Side-chain swaps in a nanobody directed at a MarR-type protein

The site on this HTH marR-type domain-containing protein posed a problem of mixed chemistry. Its helices placed acidic side chains beside hydrophobic ones, so a binder had to cover nonpolar surface while accommodating nearby charge. All structures and binding outcomes here were computed, and none was measured.

Target: MDFLLFYDSKKKGDTMTYLEKWFDFNRRQKEIESLLEETIAQQSEQSLTLKEFYLLYYLDLAEEKSLRQIDLPDKLHLSPSAVSRMVARLEAKNCGLLSRMCCHQDRRSSFICLTNDGQKTLASLQKTVEESLEAGLDFLI

Starting nanobody: QVQLQESGGGLVQAGGSLRLSCAVSGITVSTAHMYWYRQAPGKQRELVAIIFTVGITFYADSAKGRFTISRDNTKNTVYLQMDNLKPEDTAVYYCNAYRNSVHYWGQGTQVTVSS

Co-folded model of the target and the binder:
């Protein structure tokens, strides 16, 4: 998607090389990720990371609000060990946003599910994240 | 009643500095995303800077390194510090607050940079 290249073209003309356009796109993406990371951390009691927010989001979209743990590394672009640490943190007593004790009938795989607290946390964060993205719309387009 | 009032504009020589202020009433500035926009005669309004509720700031390429957006929550005021001003910075500068899907606009303050 050449969205950022189109935007820069309208502002700077067509004098940038493709490598310069790539670096400009990458910089803007990192700025937006910083905004989201800070928004999520400040607006959650648990000081969630961006990847933890993505995990909650993917669980909410999934059937019965659950996913197999083995599928998470590919969805999150993380190693299996990083996923395991993240799941453990979010399941811990002082967090409680997800659980391995799901009501899922299939017992052959380890499932991770979004708890009621997880759903409430996600709903609140999603609203705030959406507003931050809307606020930065002119920068994004 | 949300009201935004800009001040601090005026005539300045190229290379000079100005600080714009936006006094806000009716909402708390830390609960809104706060912007400075500008519009030169015959041109489209353009974003200059934003400070998000969480304190992160973004700048247009034309403003980076020269302009600084900030806020003072005790005075409920947003600032735009403009350094190394150029004639192309000549415009009406507008303060804007975005909160709960609503934009609130100030009246604008004129900045004129002479060569």
């Amino acid at each position: 998607m050449d969205f950022l290249l189109f935007y820069d073209s309208k502002k700077k003309g067509d004098t940038m090389t493709y490598l310069e356009k790539w670096f400009d796109f990458n910089r803007r993406q990192k700025e937006i990720e910083s905004l989201l990371e800070e928004t999520i951390a400040q607006q959650s009691e648990q000081s969630l990371t961006l990847k933890e927010f993505y995990l909650l989001y993917y669980l909410d979209l999934a059937e019965e609000k659950s996913l197999r743990q083995i599928d998470l590394p590919d969805k999150l672009h993380l190693s299996p060990s990083a996923v395991s640490r993240m799941v453990a943190r979010l399941e811990a007593k002082n967090c409680g946003l997800l659980s391995r004790m799901c009501c899922h009938q299939d017992r052959r795989s380890s499932f991770i599910c979004l708890t009621n607290d997880g759903q409430k946390t996600l709903a609140s964060l999603q609203k705030t994240v959406e507003e931050s993205l809307e606020a930065g719309l002119d920068f994004l387009i | 009643q949300v009201q935004l009032q800009e001040s601090g504009g005026g005539l300045v020589q190229a290379g000079g500095s100005l600080r714009l202020s936006c006094a806000v009433s009716g909402i708390t500035v830390s609960t809104a995303h706060m912007y400075w926009y500008r519009q030169a005669p015959g041109k489209q309004r353009e974003l200059v800077a934003i400070i998000f509720t969480v304190g992160i700031t973004f700048y247009a390429d034309s403003a980076k390194g020269r302009f600084t957006i900030s806020r003072d929550n005790t005075k409920n005021t947003v600032y735009l510090q403009m350094d190394n001003l150029k004639p192309e910075d000549t415009a009406v500068y507008y303060c804007n607050a975005y909160r709960n899907s609503v934009h609130y606009w100030g009246q604008g303050t004129q900045v004129t940079v002479s060569s």

Residues are numbered sequentially along each chain, not by an antibody scheme. Initially, the binder's CDR1 and CDR3 faced the target helix carrying E131 and A135, while CDR2 reached across to target L35, E38 and Q42. Each candidate was made from, and compared with, the best design so far, called the template. All swaps were in the binder.

1. With Y35->P in CDR1, the nanobody was predicted to bind more tightly. The tyrosine had packed on target A135 and hydrogen-bonded to its backbone, whereas the proline lay against target F139. The pose shifted, and binder H33 gained a hydrogen bond to target E131. Removing the bulky ring may have allowed better seating. This candidate became the template.

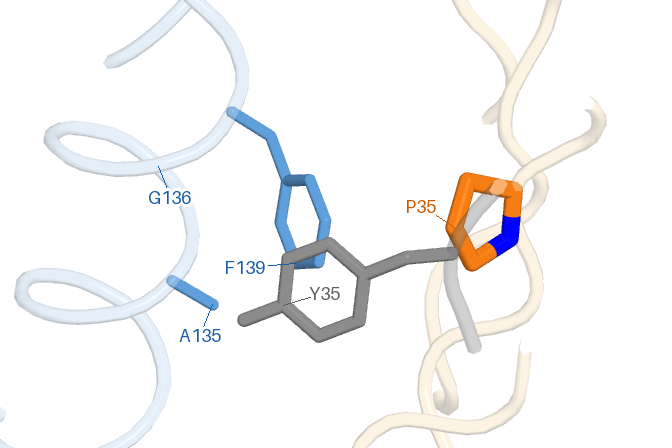
Y35->P near target A135, G136 and F139, with the old side chain gray, the new one orange and target residues blue. These views use one predicted model apiece and draw its polar contacts as dashes; the discussion ignores those that don't recur across predictions.

2. Combining I50->L and F58->T in CDR2 with Y98->E and H103->S in CDR3 gave a candidate predicted to bind far more weakly, with no reliable pose. Binder I50, Y98 and H103 had all rested on target F139, and binder F58 on target E31 and L140. Replacing rings with polar groups probably stripped cover from this hydrophobic patch. The template was kept.

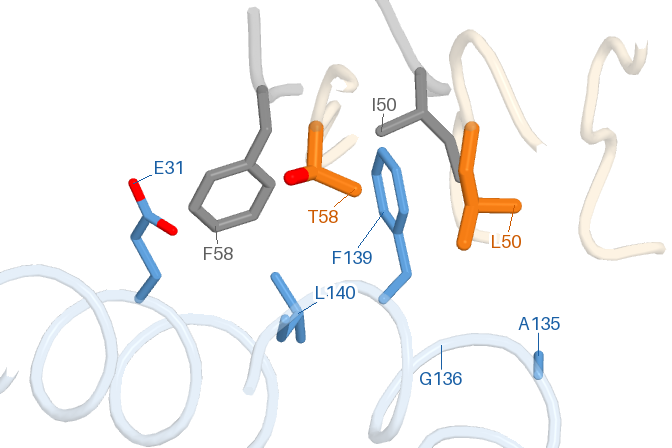
F58->T and I50->L near target E31, A135, F139 and L140.

3. F58->M in CDR2, with Y98->F, R99->K and S101->R in CDR3, was predicted to make the nanobody bind more tightly. In a shifted pose, M58 lay on target I32 and F139 instead of E31 and L140, and F98 moved from target F139 to E131, E134 and A135. Binder K99 only grazed the target. Binder R101 formed a salt bridge with target E134, which the serine had scarcely reached, and a backbone hydrogen bond to E131. Packing and charge pairing may both have helped, and all four swaps entered the template.

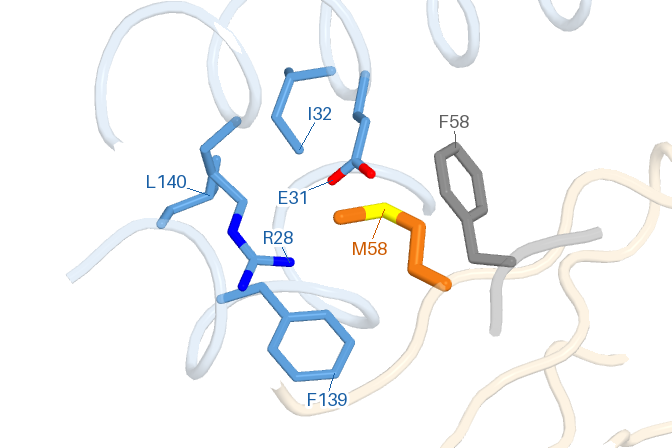
F58->M near target R28, E31, I32, F139 and L140.

4. The candidate carrying H33->R, I50->V, F98->H and R101->K was predicted to bind far more weakly and could not be placed with confidence. Binder H33, I50 and F98 had surrounded target A135, while R101 had paired with target E134. Lysine preserved the charge, so disturbed packing was a plausible cause, though no swap was isolated. The template stood.

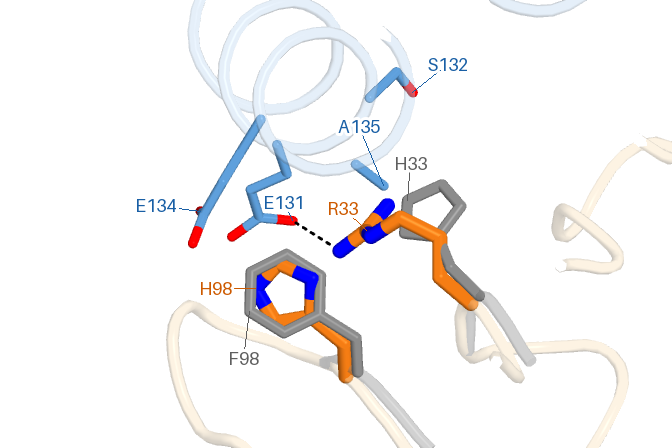
H33->R and F98->H near target E131, S132, E134 and A135.

5. After M58->E, F98->L and R101->S, the binder was expected to bind far more weakly. Its E58 lost the methionine's contact with target I32 and brought a negative charge close to target E31. Binder L98 retained the phenylalanine's partners, but S101 lost the salt bridge to target E134. Added repulsion and lost attraction probably combined, and the swaps were dropped.

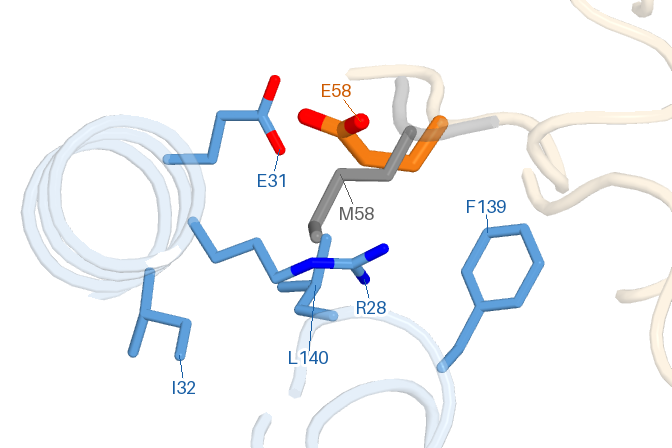
M58->E near target R28, E31, I32, F139 and L140.

6. I56->L, M58->L and F98->M together yielded a nanobody predicted to bind more weakly. Binder L56 still touched target L35 and E38, and M98 kept the same neighbors as F98. Binder L58 exchanged target I32 for E31, and R101 lost its backbone hydrogen bond to target E131. All three replacements were nonpolar, which suggested that shape mattered too. The template was unchanged.

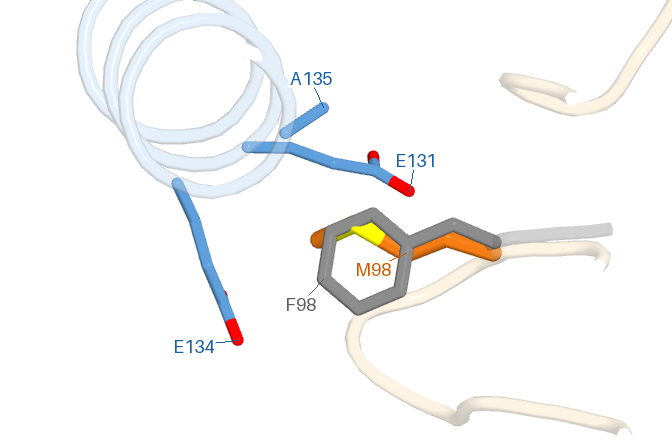
F98->M near target E131, E134 and A135.

7. The single CDR2 swap V54->L was predicted to make the nanobody bind far more weakly. Valine had packed against target E38, T39 and Q42, with a backbone hydrogen bond to Q42. Leucine reached target Q43 but lost both E38 and that bond, perhaps because its extra length displaced the loop. Valine was retained.

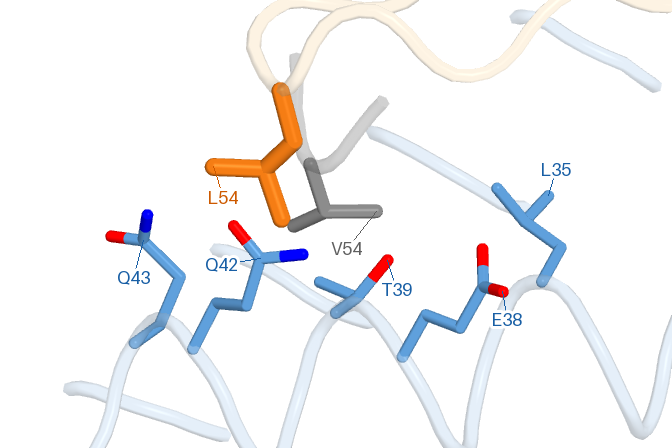
V54->L near target L35, E38, T39, Q42 and Q43.

8. With F52->W, I56->G, Y59->S and F98->M, the candidate was predicted to bind far more weakly, and its placement was uncertain. Binder F52 had fitted against target L35, A135 and G136, with binder I56 also covering L35. Tryptophan may have crowded that space while glycine removed the adjacent packing. None of the swaps was kept.

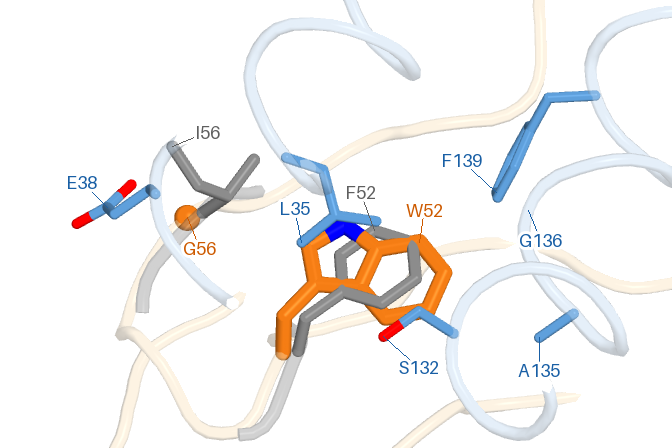
F52->W and I56->G near target L35, E38, A135 and G136.

9. A candidate with M58->F, Y59->F, K99->Q and N100->D was modelled as binding more weakly. The ring at binder position 58 returned to target E31 and L140, leaving I32 and F139. The other three positions had no stable contact, and the backbone hydrogen bond from binder N100 to target E131 was gone. Making CDR3 more negative probably suited this acidic helix poorly. The template remained.

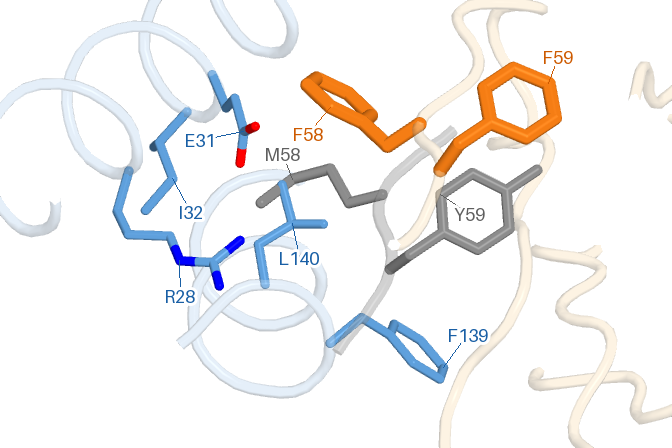
M58->F and Y59->F near target E31, I32, F139 and L140.

10. Four CDR2 swaps, I50->L, F52->L, V54->F and Y59->N, left the nanobody predicted to bind far more weakly, without a dependable pose. Binder I50 and F52 had shared target A135, and V54 had sat against target Q42. Losing the ring at 52 or adding bulk at 54 could each have spoiled the fit, the latter in line with candidate 7. The template was kept.

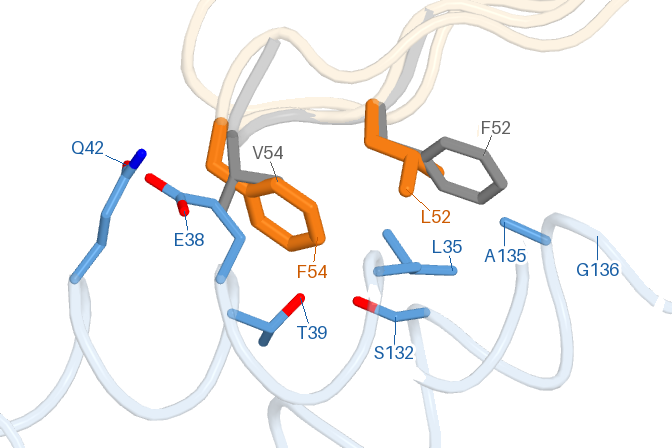
V54->F and F52->L, laid onto the template's pose, near target L35, E38, Q42 and A135.

11. Given H33->R, F98->H and R101->N, the binder was predicted to bind far more weakly. Its R33 formed a salt bridge with target E131, but positions 33 and 98 both lost target A135, as did binder I50. Binder N101 kept the backbone hydrogen bond but not the salt bridge to target E134. The new ion pair apparently could not offset these losses, and the candidate was set aside.

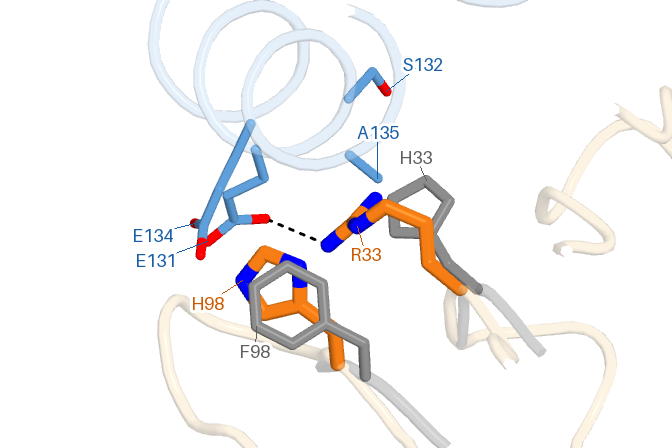
H33->R and F98->H near target E131, S132, E134 and A135.

12. M34->K in CDR1, with F52->Y and T53->R in CDR2, produced a candidate predicted to bind more tightly. Binder Y52 kept the contacts with target L35, A135 and G136 and added S132. Binder R53 brushed target Q43, T128 and E131, where its positive charge may have helped, while position 34 still made no lasting contact. Binder L47 and Y59 gained backbone hydrogen bonds with target D138 and R28, respectively. The credit could not be divided, and all three swaps joined the template.

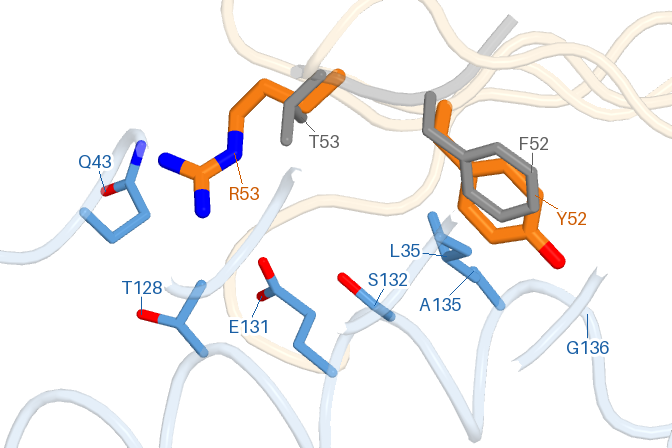
F52->Y and T53->R near target L35, Q43, E131, S132 and A135.

13. With F98->D alone, the nanobody was expected to bind more weakly. The ring had covered target E131, E134 and A135, whereas aspartate only skimmed A135. Binder H33 and L47 also lost contacts. A short, negative side chain probably offered little packing and was repelled by the glutamates. Phenylalanine stayed.

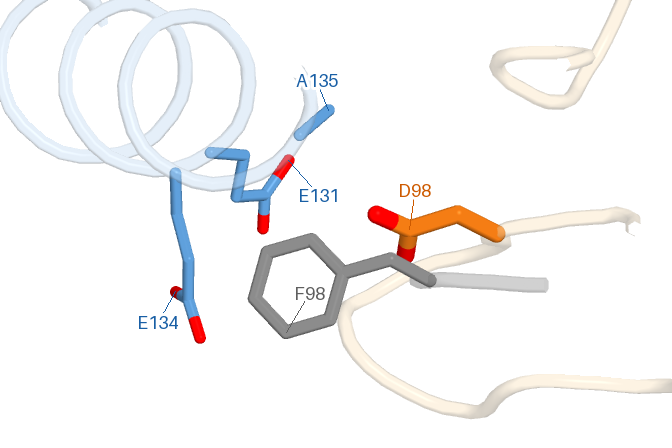
F98->D near target E131, E134 and A135.

14. Y52->R, R53->N, Y59->T and N100->G gave a candidate predicted to bind far more weakly, with no trustworthy pose. Binder Y52 had occupied a largely nonpolar spot by target L35 and A135, plausibly a poor place for a charge. Binder Y59 and N100 had made backbone hydrogen bonds with target R28 and E131, but their fate was unresolved. The template was retained.

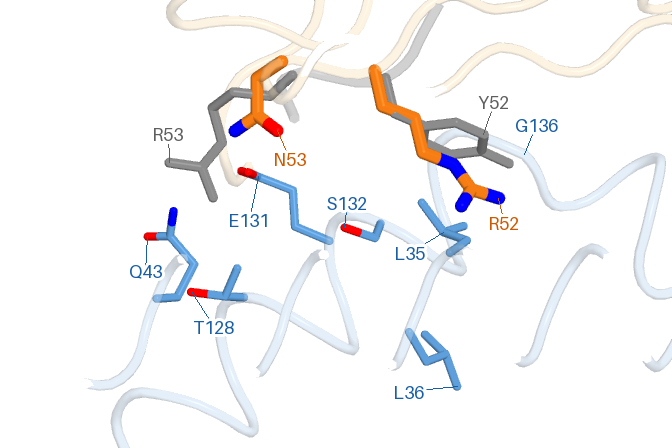
Y52->R and R53->N, laid onto the template's pose, near target L35, Q43, E131 and S132.

15. The combination of Y52->R, F98->I and K99->R was predicted to make the nanobody bind far more weakly, and the complex could not be modelled confidently. It removed both binder rings that had flanked target A135, whereas K99 had been only marginally in contact. Lost aromatic packing was the likeliest explanation, and the swaps were discarded.

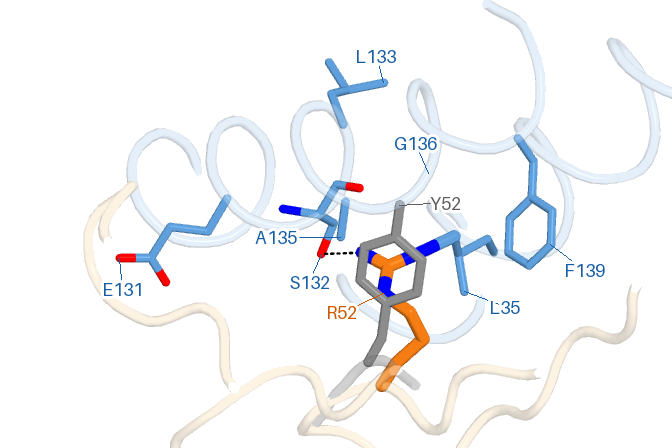
Y52->R near target L35, S132, A135 and G136.

Candidate 12 was the best design overall, carrying M34->K, Y35->P, F52->Y, T53->R, F58->M, Y98->F, R99->K and S101->R. It was predicted to bind far more tightly than the starting nanobody, with a confidently modelled interface.

Final nanobody: QVQLQESGGGLVQAGGSLRLSCAVSGITVSTAHKPWYRQAPGKQRELVAIIYRVGITMYADSAKGRFTISRDNTKNTVYLQMDNLKPEDTAVYYCNAFKNRVHYWGQGTQVTVSS

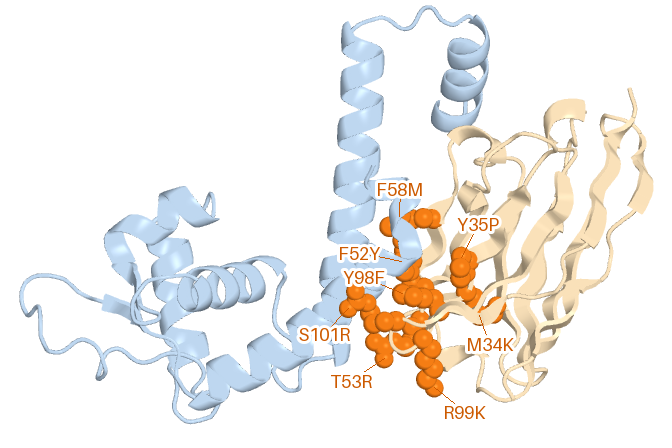
The final complex, with the target pale blue, the binder pale orange and side chains that differ from the start as orange spheres.

The predictions favored close nonpolar cover of target L35, A135 and F139, with positive charge at the acidic rim. In the binder, this meant tyrosine or phenylalanine at 52, phenylalanine at 98, flexible methionine at 58 and compact valine at 54, supported by H33, L47, I50 and I56. Proline was preferred to tyrosine at 35. At the rim, binder R101 paired with target E134, while framework K64 and D61 paired with target E31 and R28.

The predictions disfavored a larger side chain at binder position 54, acidic residues at 58, 98 or 100, and arginine at 33 or 52, even on so acidic a target. Only the swaps at 35 and 54 and aspartate at 98 were tested alone, so the other preferences remained inferences from combined swaps.